User: Which surface of this bacterial toxin does the nanobody cover?
Target: MASTGVHPRVCLRHPELSEDDVLAAWKGVIASSPRLQKDRDEYVAVGFDGNGRLLEMVAVRGANGHWLIYHAMTPPSARTLGELGMGR
Starting nanobody: QVQLVESGGGLVQAGGSLRLSCTASGRTSSIYLVAWFRQAPGKEREFLATVLFGNDKTYYMDSVKGRFTISRDKGKNTVYLQMDSLKPEDTAVYYCTALLPEDLNNAYWGQGTQVTVSS

This is the structural model for those sequences.
């Protein structure tokens, strides 16, 4: 069964985020794009958490269909917003 | 500072329509986006729809796509949520939010407007 996990380093690096915040933003994804990676199925995404914050996330999908979000931050970088067509 | 005021909520029968308004005041020329959220009793707040002010691009959650339409009137600093084909499950307090480009992790929130859909 597919599930979504948050890598522990995300909240260690970003203590203002909880795993629940990141998972809420993943459910609330408004834009995403695959990244061209030769050895993994990787996506960059932006979504809203339950507090109205816009989060950027990077996730990989494993061979079993499970997602691992290994990067999340708020606010999104200008590069990420540009990549997703959400730039100023 | 940005202040947001929602209006247009009320009681409506299933199948009906309502238009919510979100009027912004203060530093409105700097808004990056306005979004609509809702919160039903006993449930978490959920994102519904947003419009980016820079290019007027809109995004919708699947649960409302095709029934709800977000739009804006630049002359009135107002964003609308047109809600059609309303269902009892749409009963909630509806909130608008605004994000400024220098502070995308600190939303400004309105006070909310109640929408009640009876069967």
């Amino acid at each position: 069964m597919a599930s979504t996990g948050v890598h522990p380093r995300v909240c260690l690096r970003h203590p203002e985020l909880s795993e629940d915040d990141v998972l809420a933003a993943w459910k609330g994804v408004i834009a995403s794009s695959p990244r061209l990676q030769k050895d993994r199925d990787e996506y960059v995404a932006v979504g809203f958490d339950g507090n109205g914050r816009l989060l950027e996330m990077v996730a990989v999908r494993g061979a079993n269909g499970h997602w691992l979000i290994y990067h999340a931050m708020t606010p999104p970088s200008a590069r990420t917003l540009g990549e997703l067509g959400m730039g100023r | 500072q940005v202040q947001l005021v929602e209006s247009g909520g009320g009681l409506v029968q299933a199948g009906g329509s309502l238009r919510l308004s979100c009027t912004a005041s203060g530093r409105t020329s700097s808004i990056y986006l306005v979004a609509w959220f809702r919160q039903a009793p006993g449930k978490e707040r959920e994102f519904l729809a947003t419009v980016l002010f820079g290019n007027d691009k809109t995004y919708y959650m699947d649960s409302v796509k095709g029934r709800f339409t977000i739009s804006r009137d630049k002359g009135k600093n107002t964003v609308y949520l047109q809600m059609d084909s309303l269902k009892p499950e749409d009963t909630a307090v509806y909130y608008c939010t605004a994000l400024l480009p220098e502070d995308l992790n600190n939303a400004y929130w309105g006070q909310g407007t109640q929408v009640t859909v009876s069967s």

Advisor: It covers the target's strand residues I30, F48 and L54, the turn around G52, and loops bearing P75 and M86. Binder residues are numbered sequentially along the chain, not by an antibody scheme. All structures and outcomes here are computed predictions, with nothing measured.

User: What does L99K+A107R do to the binder?

Advisor: It is predicted to be strongly deleterious. In CDR3, L99 originally rests against target L54, and A107 against target G52. With both swaps, the model cannot place the binder reliably. Long, charged side chains probably fit these close, nonpolar contacts poorly.

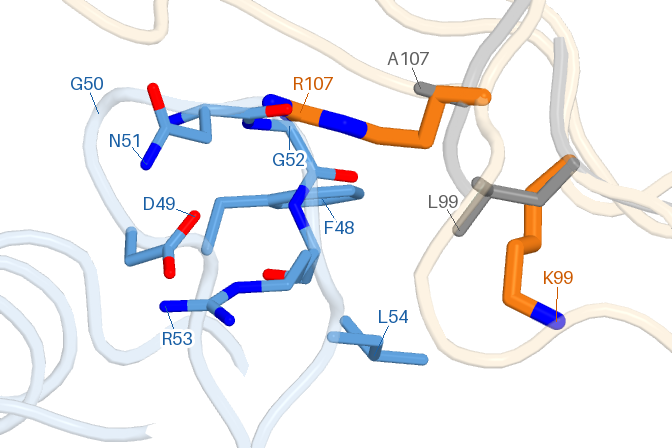
L99K+A107R overlaid on the starting pose near target G52 and L54, with old side chains gray, new ones orange and target residues blue. Dashes in these pictures mark polar contacts in a single prediction; only those that persist from model to model count as bonds in the text.

User: And L33M+L52I?

Advisor: The pair is predicted to be neutral. M33 in CDR1 still meets target F48, and I52 in CDR2 still meets target M86, though framework W109 loses target G52. Both sites seem to accept another hydrophobe of similar size. The starting design stays.

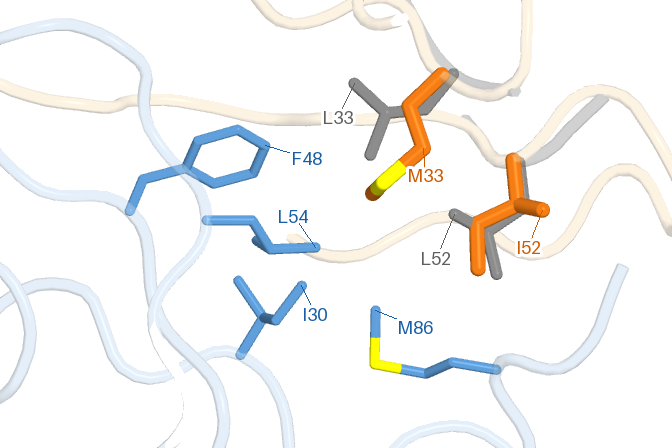
L33M+L52I beside target F48 and M86.

User: What about T58K+P101D?

Advisor: This design is more likely to bind, by the model. P101 in CDR3 has no lasting hold on the target, whereas D101 forms a salt bridge with target R88. Position 58 in CDR2 stays out of contact. Elsewhere, binder N55 gains a hydrogen bond to the target's G85 backbone, while binder L104 loses target P76 and its backbone bond to target L54. The charge pair is the likeliest benefit, though it is not isolated. This becomes the best design so far.

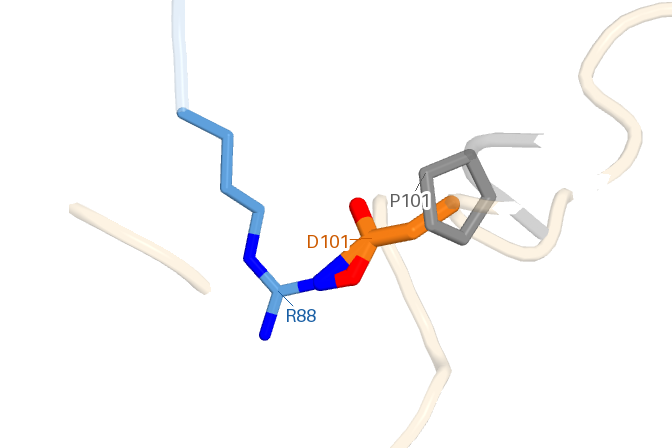
P101D beside target R88.

User: Does Y59F+N105S change anything on top of that?

Advisor: Predicted binding is essentially unchanged. F59 in CDR2 touches target I30 as the tyrosine does, suggesting the hydroxyl is dispensable. S105 in CDR3 keeps target P75 and adds T74, while binder W109 loses target G52. Neither swap is kept.

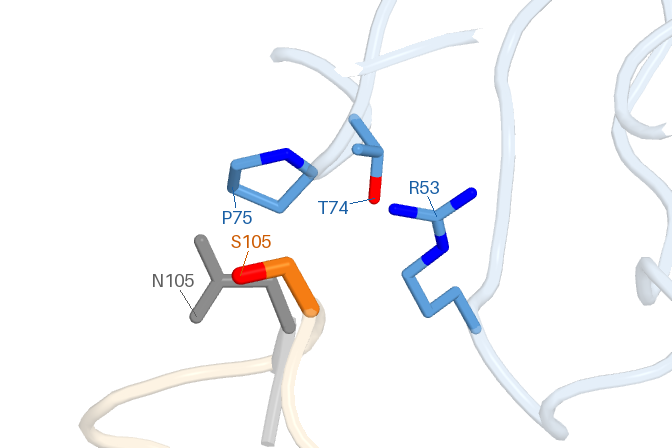
N105S beside target T74 and P75.

User: How does T50D+L99R fare?

Advisor: It is predicted to weaken binding greatly. T50 in CDR2 lies against target I30 and F48, and L99 grazes target F48, G52 and L54. The variant has no dependable docked position, plausibly because burying charges on this greasy patch means stripping away their water.

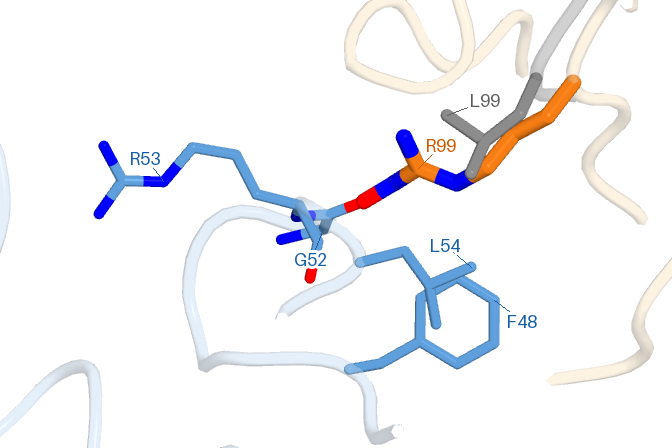
L99R near target F48, G52 and L54.

User: And L99N+L104P?

Advisor: The model makes this one far less likely to bind. N99 trades leucine's light nonpolar contacts for a hydrogen bond to the target's G52 backbone, and P104 in CDR3 still touches target P75. Other bonds appear, but binder Y32 loses its bond to the target's M86 backbone, and D101's contact with target R88 loosens. Proline may distort the loop, or asparagine may be too polar here.

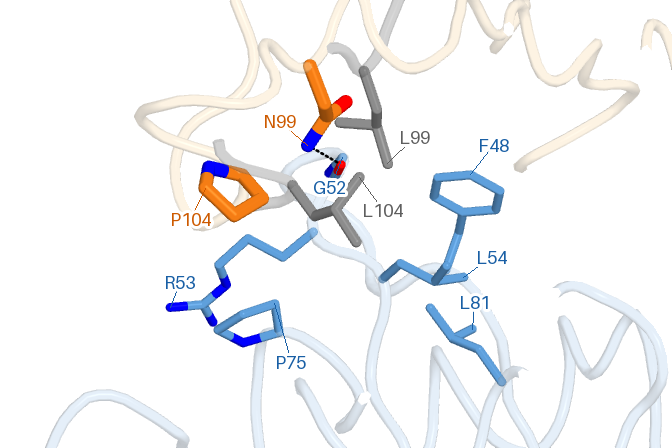
L99N+L104P near target G52, L54 and P75.

User: What happens with L33I+L104I+A107P?

Advisor: Together they are predicted to strengthen binding. I33 keeps target F48, I104 reaches target R88 as well as P75, and P107 extends from target G52 to R53. Binder N55 loses its bond to target G85, and D101 no longer nestles against target R88. Compact nonpolar side chains may fit more snugly, and proline may stiffen CDR3, but the credit cannot be divided. All three enter the best design so far.

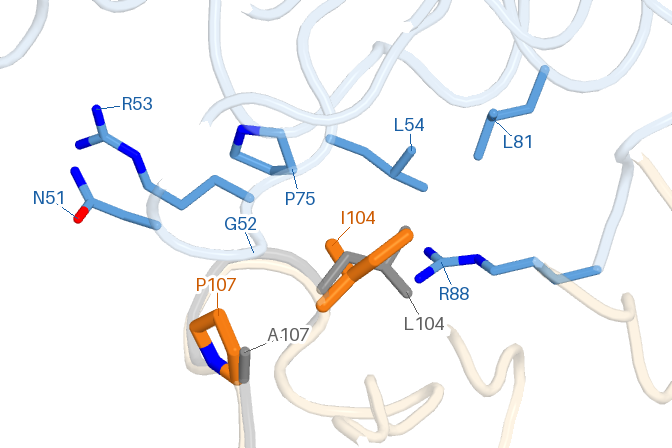
L104I+A107P near target G52, R53, P75 and R88.

User: What about Y32L+I33Y+L99W?

Advisor: That combination is predicted to be highly deleterious. Y32 in CDR1 bonds to the target's M86 backbone and leans on R88, while I33 and L99 cover target F48 and L54. No credible complex emerges after the swaps. Leucine cannot make tyrosine's hydrogen bond, and the new rings may crowd the strands.

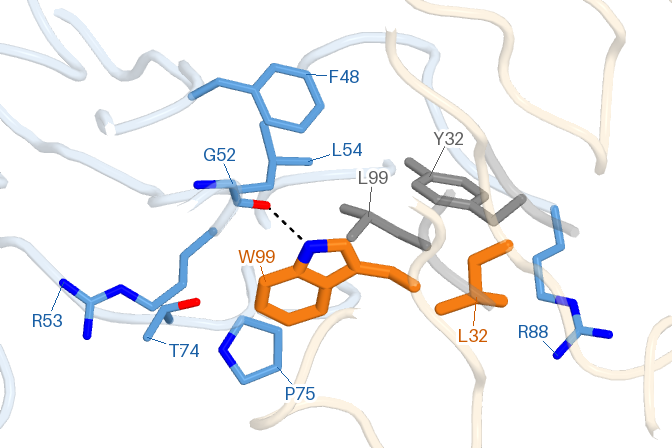
Y32L+L99W near target F48, L54 and R88.

User: And T50D+D101V+N105M?

Advisor: Binding is predicted to be much weaker. The original residues meet target I30 and F48, R88, and P75 respectively, but the variant cannot be placed with confidence. Aspartate at 50 is again a suspect, although valine also removes the charge that complements target R88, and methionine's effect is unknown.

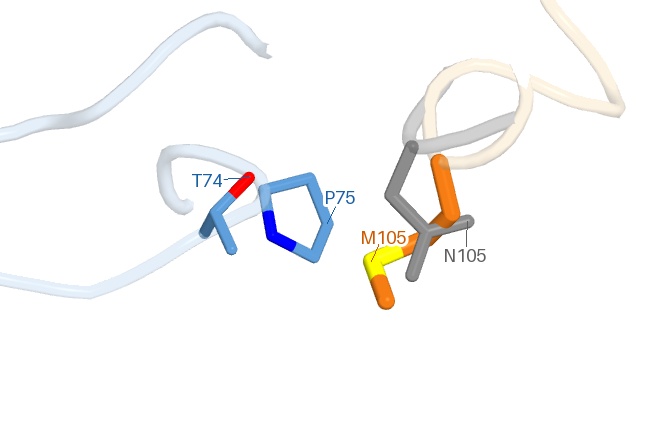
N105M beside target T74 and P75.

User: How about A35K+L99W?

Advisor: This design is far less likely to bind, by the model. A35 in CDR1 sits against target F48, and L99 against target L54. The replacements leave the binding arrangement uncertain. Lysine probably lacks room where alanine's methyl fits, and tryptophan may also be too bulky.

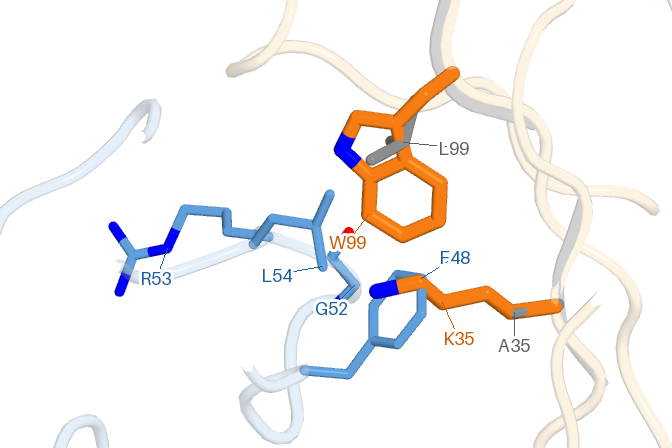
A35K+L99W overlaid on the earlier design's pose near target F48 and L54.

User: What does Y32H+L99S do?

Advisor: It is predicted to weaken binding sharply. H32 still touches target R88 but lacks the bond to the M86 backbone, and S99 falls away from target L54. Binder P107 also loses target R53, and W109 loses target G52. The shorter side chains apparently cannot reach their former partners.

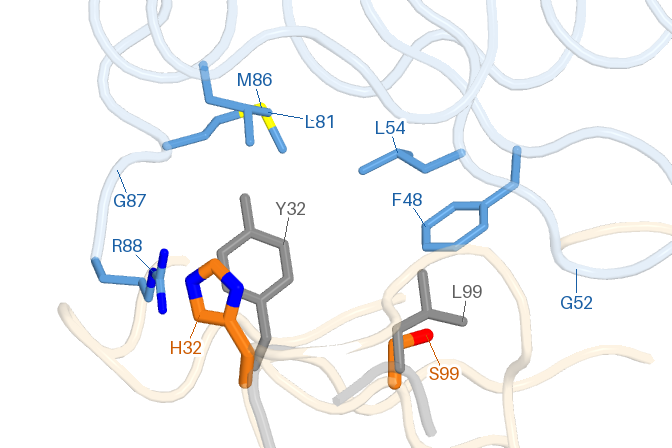
Y32H+L99S near target L54, M86 and R88.

User: And S29F+N105S?

Advisor: These swaps are predicted to be beneficial. Position 29 in CDR1 makes no lasting target contact before or after, and S105 touches target P75 just as asparagine does. Binder W109 gains a hydrogen bond to the target's N51 backbone. The swapped residues' own contacts don't explain the gain, and N105S is also part of an earlier neutral pair. Both carry forward into the best design so far.

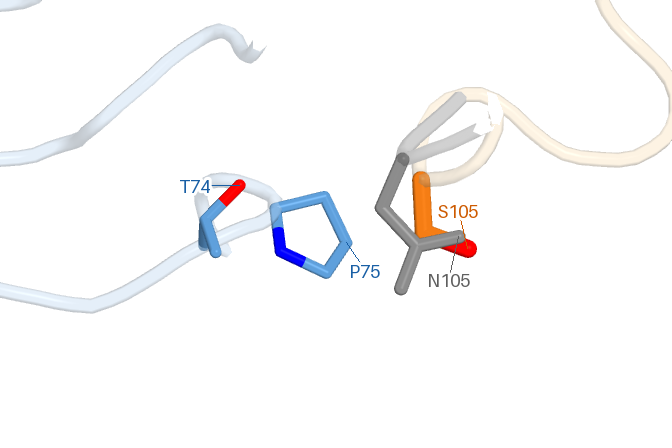
N105S near target T74 and P75.

User: What about T50F+Y59I?

Advisor: The prediction is weaker binding. F50 retains target I30 and F48, but I59 only brushes target I30. Binder L99 gains target F48, while framework F47 and M61 lose target G28 and K27. A larger residue at 50 or a missing ring at 59 may lift that edge of the interface.

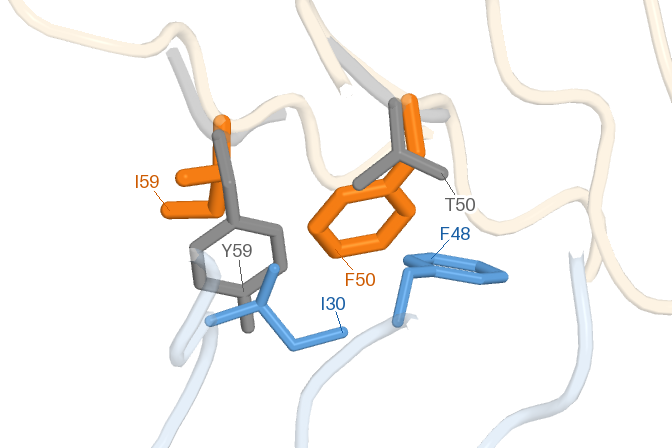
T50F+Y59I beside target I30 and F48.

User: How does L52F+L99Y+I104Y turn out?

Advisor: It is predicted to be severely deleterious. Yet each ring gains contacts: F52 adds target I30, Y99 adds target R53 and a bond to the L54 backbone, and Y104 adds target L81 and R88. Binder F47 loses target G28. These contacts hardly explain the drop, though crowding in CDR3 might.

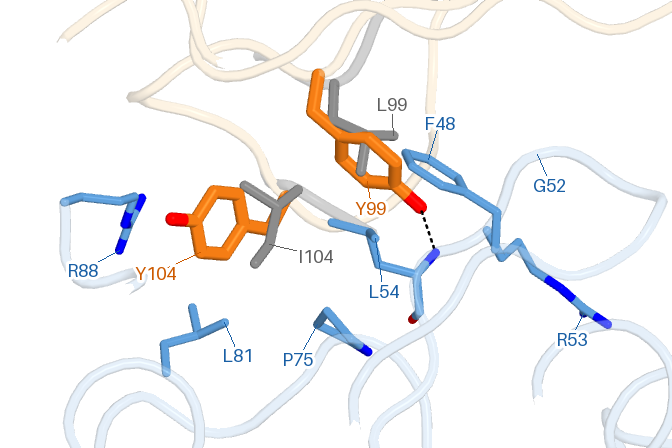
L99Y+I104Y near target R53, L54, P75 and L81.

User: And L52F+N55E?

Advisor: This pair comes out neutral in the model. F52 keeps target M86, while E55 in CDR2 gives up asparagine's faint touch on target G85. Binder K57 and R45 gain bonds to the target backbone at G85 and G50. Phenylalanine seems tolerable at 52, which points to the tyrosines in the previous design. The pair is not kept.

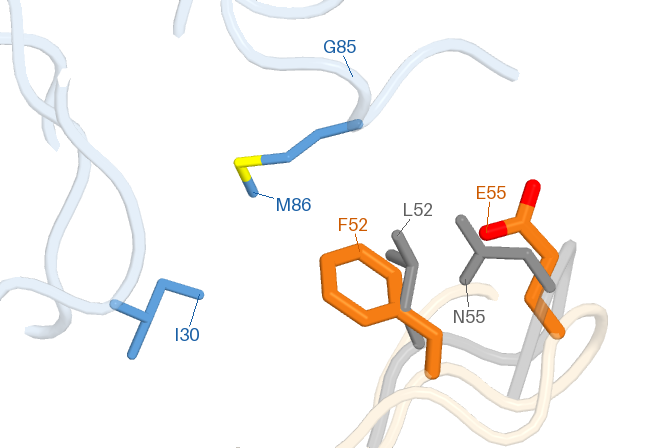
L52F+N55E near target G85 and M86.

User: What about L52M+N55S?

Advisor: The design is about as likely to bind as the best design so far, by the model, and does not replace it. M52 holds target M86, and S55 drifts out of contact. Binder K57 bonds to the target's G85 backbone, and Y59 to its V29 backbone. Both swapped positions appear forgiving.

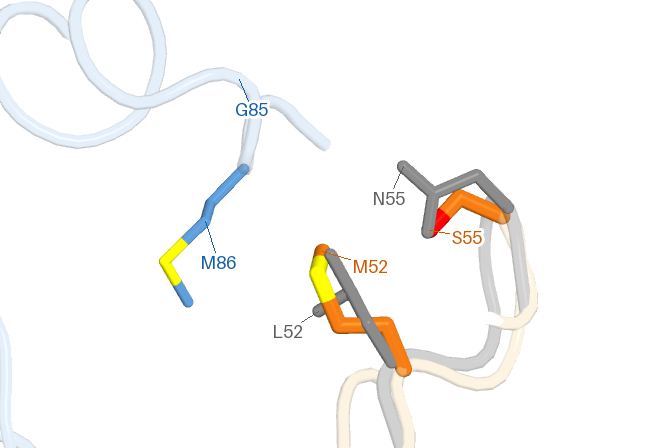
L52M+N55S near target G85 and M86.

User: And Y32E+N55A?

Advisor: A large loss of binding is predicted. E32 forms a salt bridge with target R88 but forfeits the bond to M86, and A55 loses touch with target G85. Binder K57 picks up G85, but I33, F47 and M61 lose target F48, G28 and K27. Since position 55 tolerates other swaps, losing the tyrosine is the likelier cause.

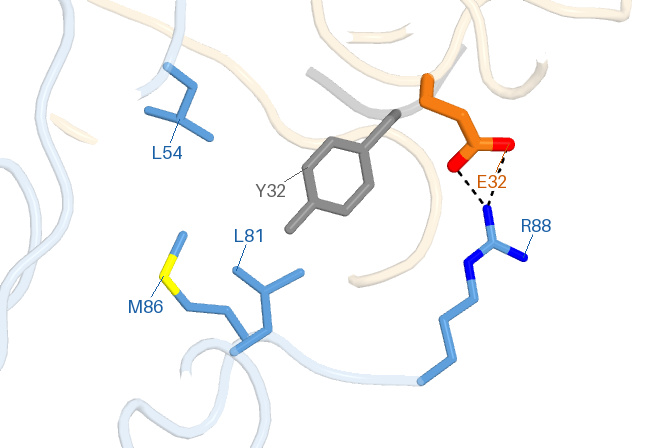
Y32E near target M86 and R88.

User: What does Y32R+D101E do?

Advisor: It is predicted to be deleterious. R32 preserves the bond to the target's M86 backbone but brings a positive charge close to target R88. E101 keeps the salt bridge and adds a backbone hydrogen bond with R88, and binder L99 gains target F48. Repulsion or the missing ring may outweigh those gains.

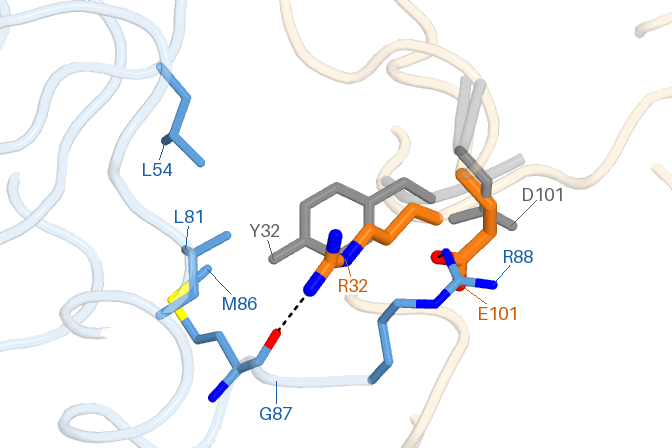
Y32R+D101E near target M86 and R88.

User: Which design is best overall, and what does this target want?

Advisor: The best carries S29F+L33I+T58K+P101D+L104I+N105S+A107P. It has a confidently modelled interface and is predicted to be far more likely to bind than the start.
Final nanobody: QVQLVESGGGLVQAGGSLRLSCTASGRTFSIYIVAWFRQAPGKEREFLATVLFGNDKKYYMDSVKGRFTISRDKGKNTVYLQMDSLKPEDTAVYYCTALLDEDISNPYWGQGTQVTVSS

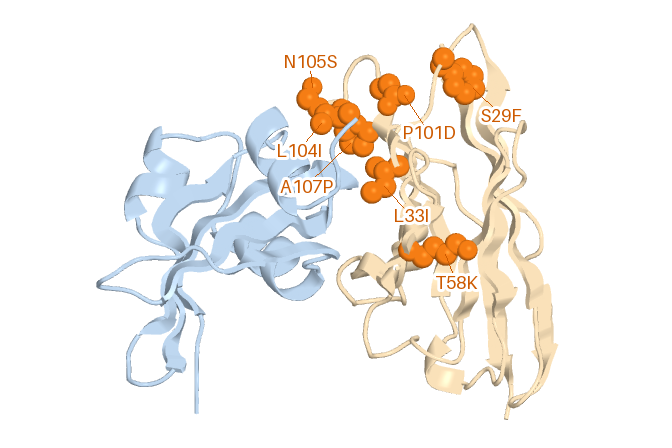
The final complex, with the target pale blue, the binder pale orange and side chains that differ from the start as orange spheres.

Swaps always come in groups here, so preferences at single positions are inferences. The predictions favor an uncharged, closely fitting cover for target I30, F48 and L54, made from binder I33, small A35 and T50, leucine at 99, and rings at 37, 47 and 59. Binder P107 and W109 cover the target's G52 turn, and I104 and S105 meet target P75.

Near the target's C-terminus, they favor tyrosine at binder 32 for the M86 backbone, an acidic residue at 101 for R88, and a hydrophobe at 52, whose exact shape matters little.

They disfavor charges against the nonpolar patch, extra bulk at 35 or 50, and a positive charge beside target R88. Above all, they favor keeping binder Y32 and L99: every design that replaces either is predicted to bind less well, even when it makes new hydrogen bonds or salt bridges.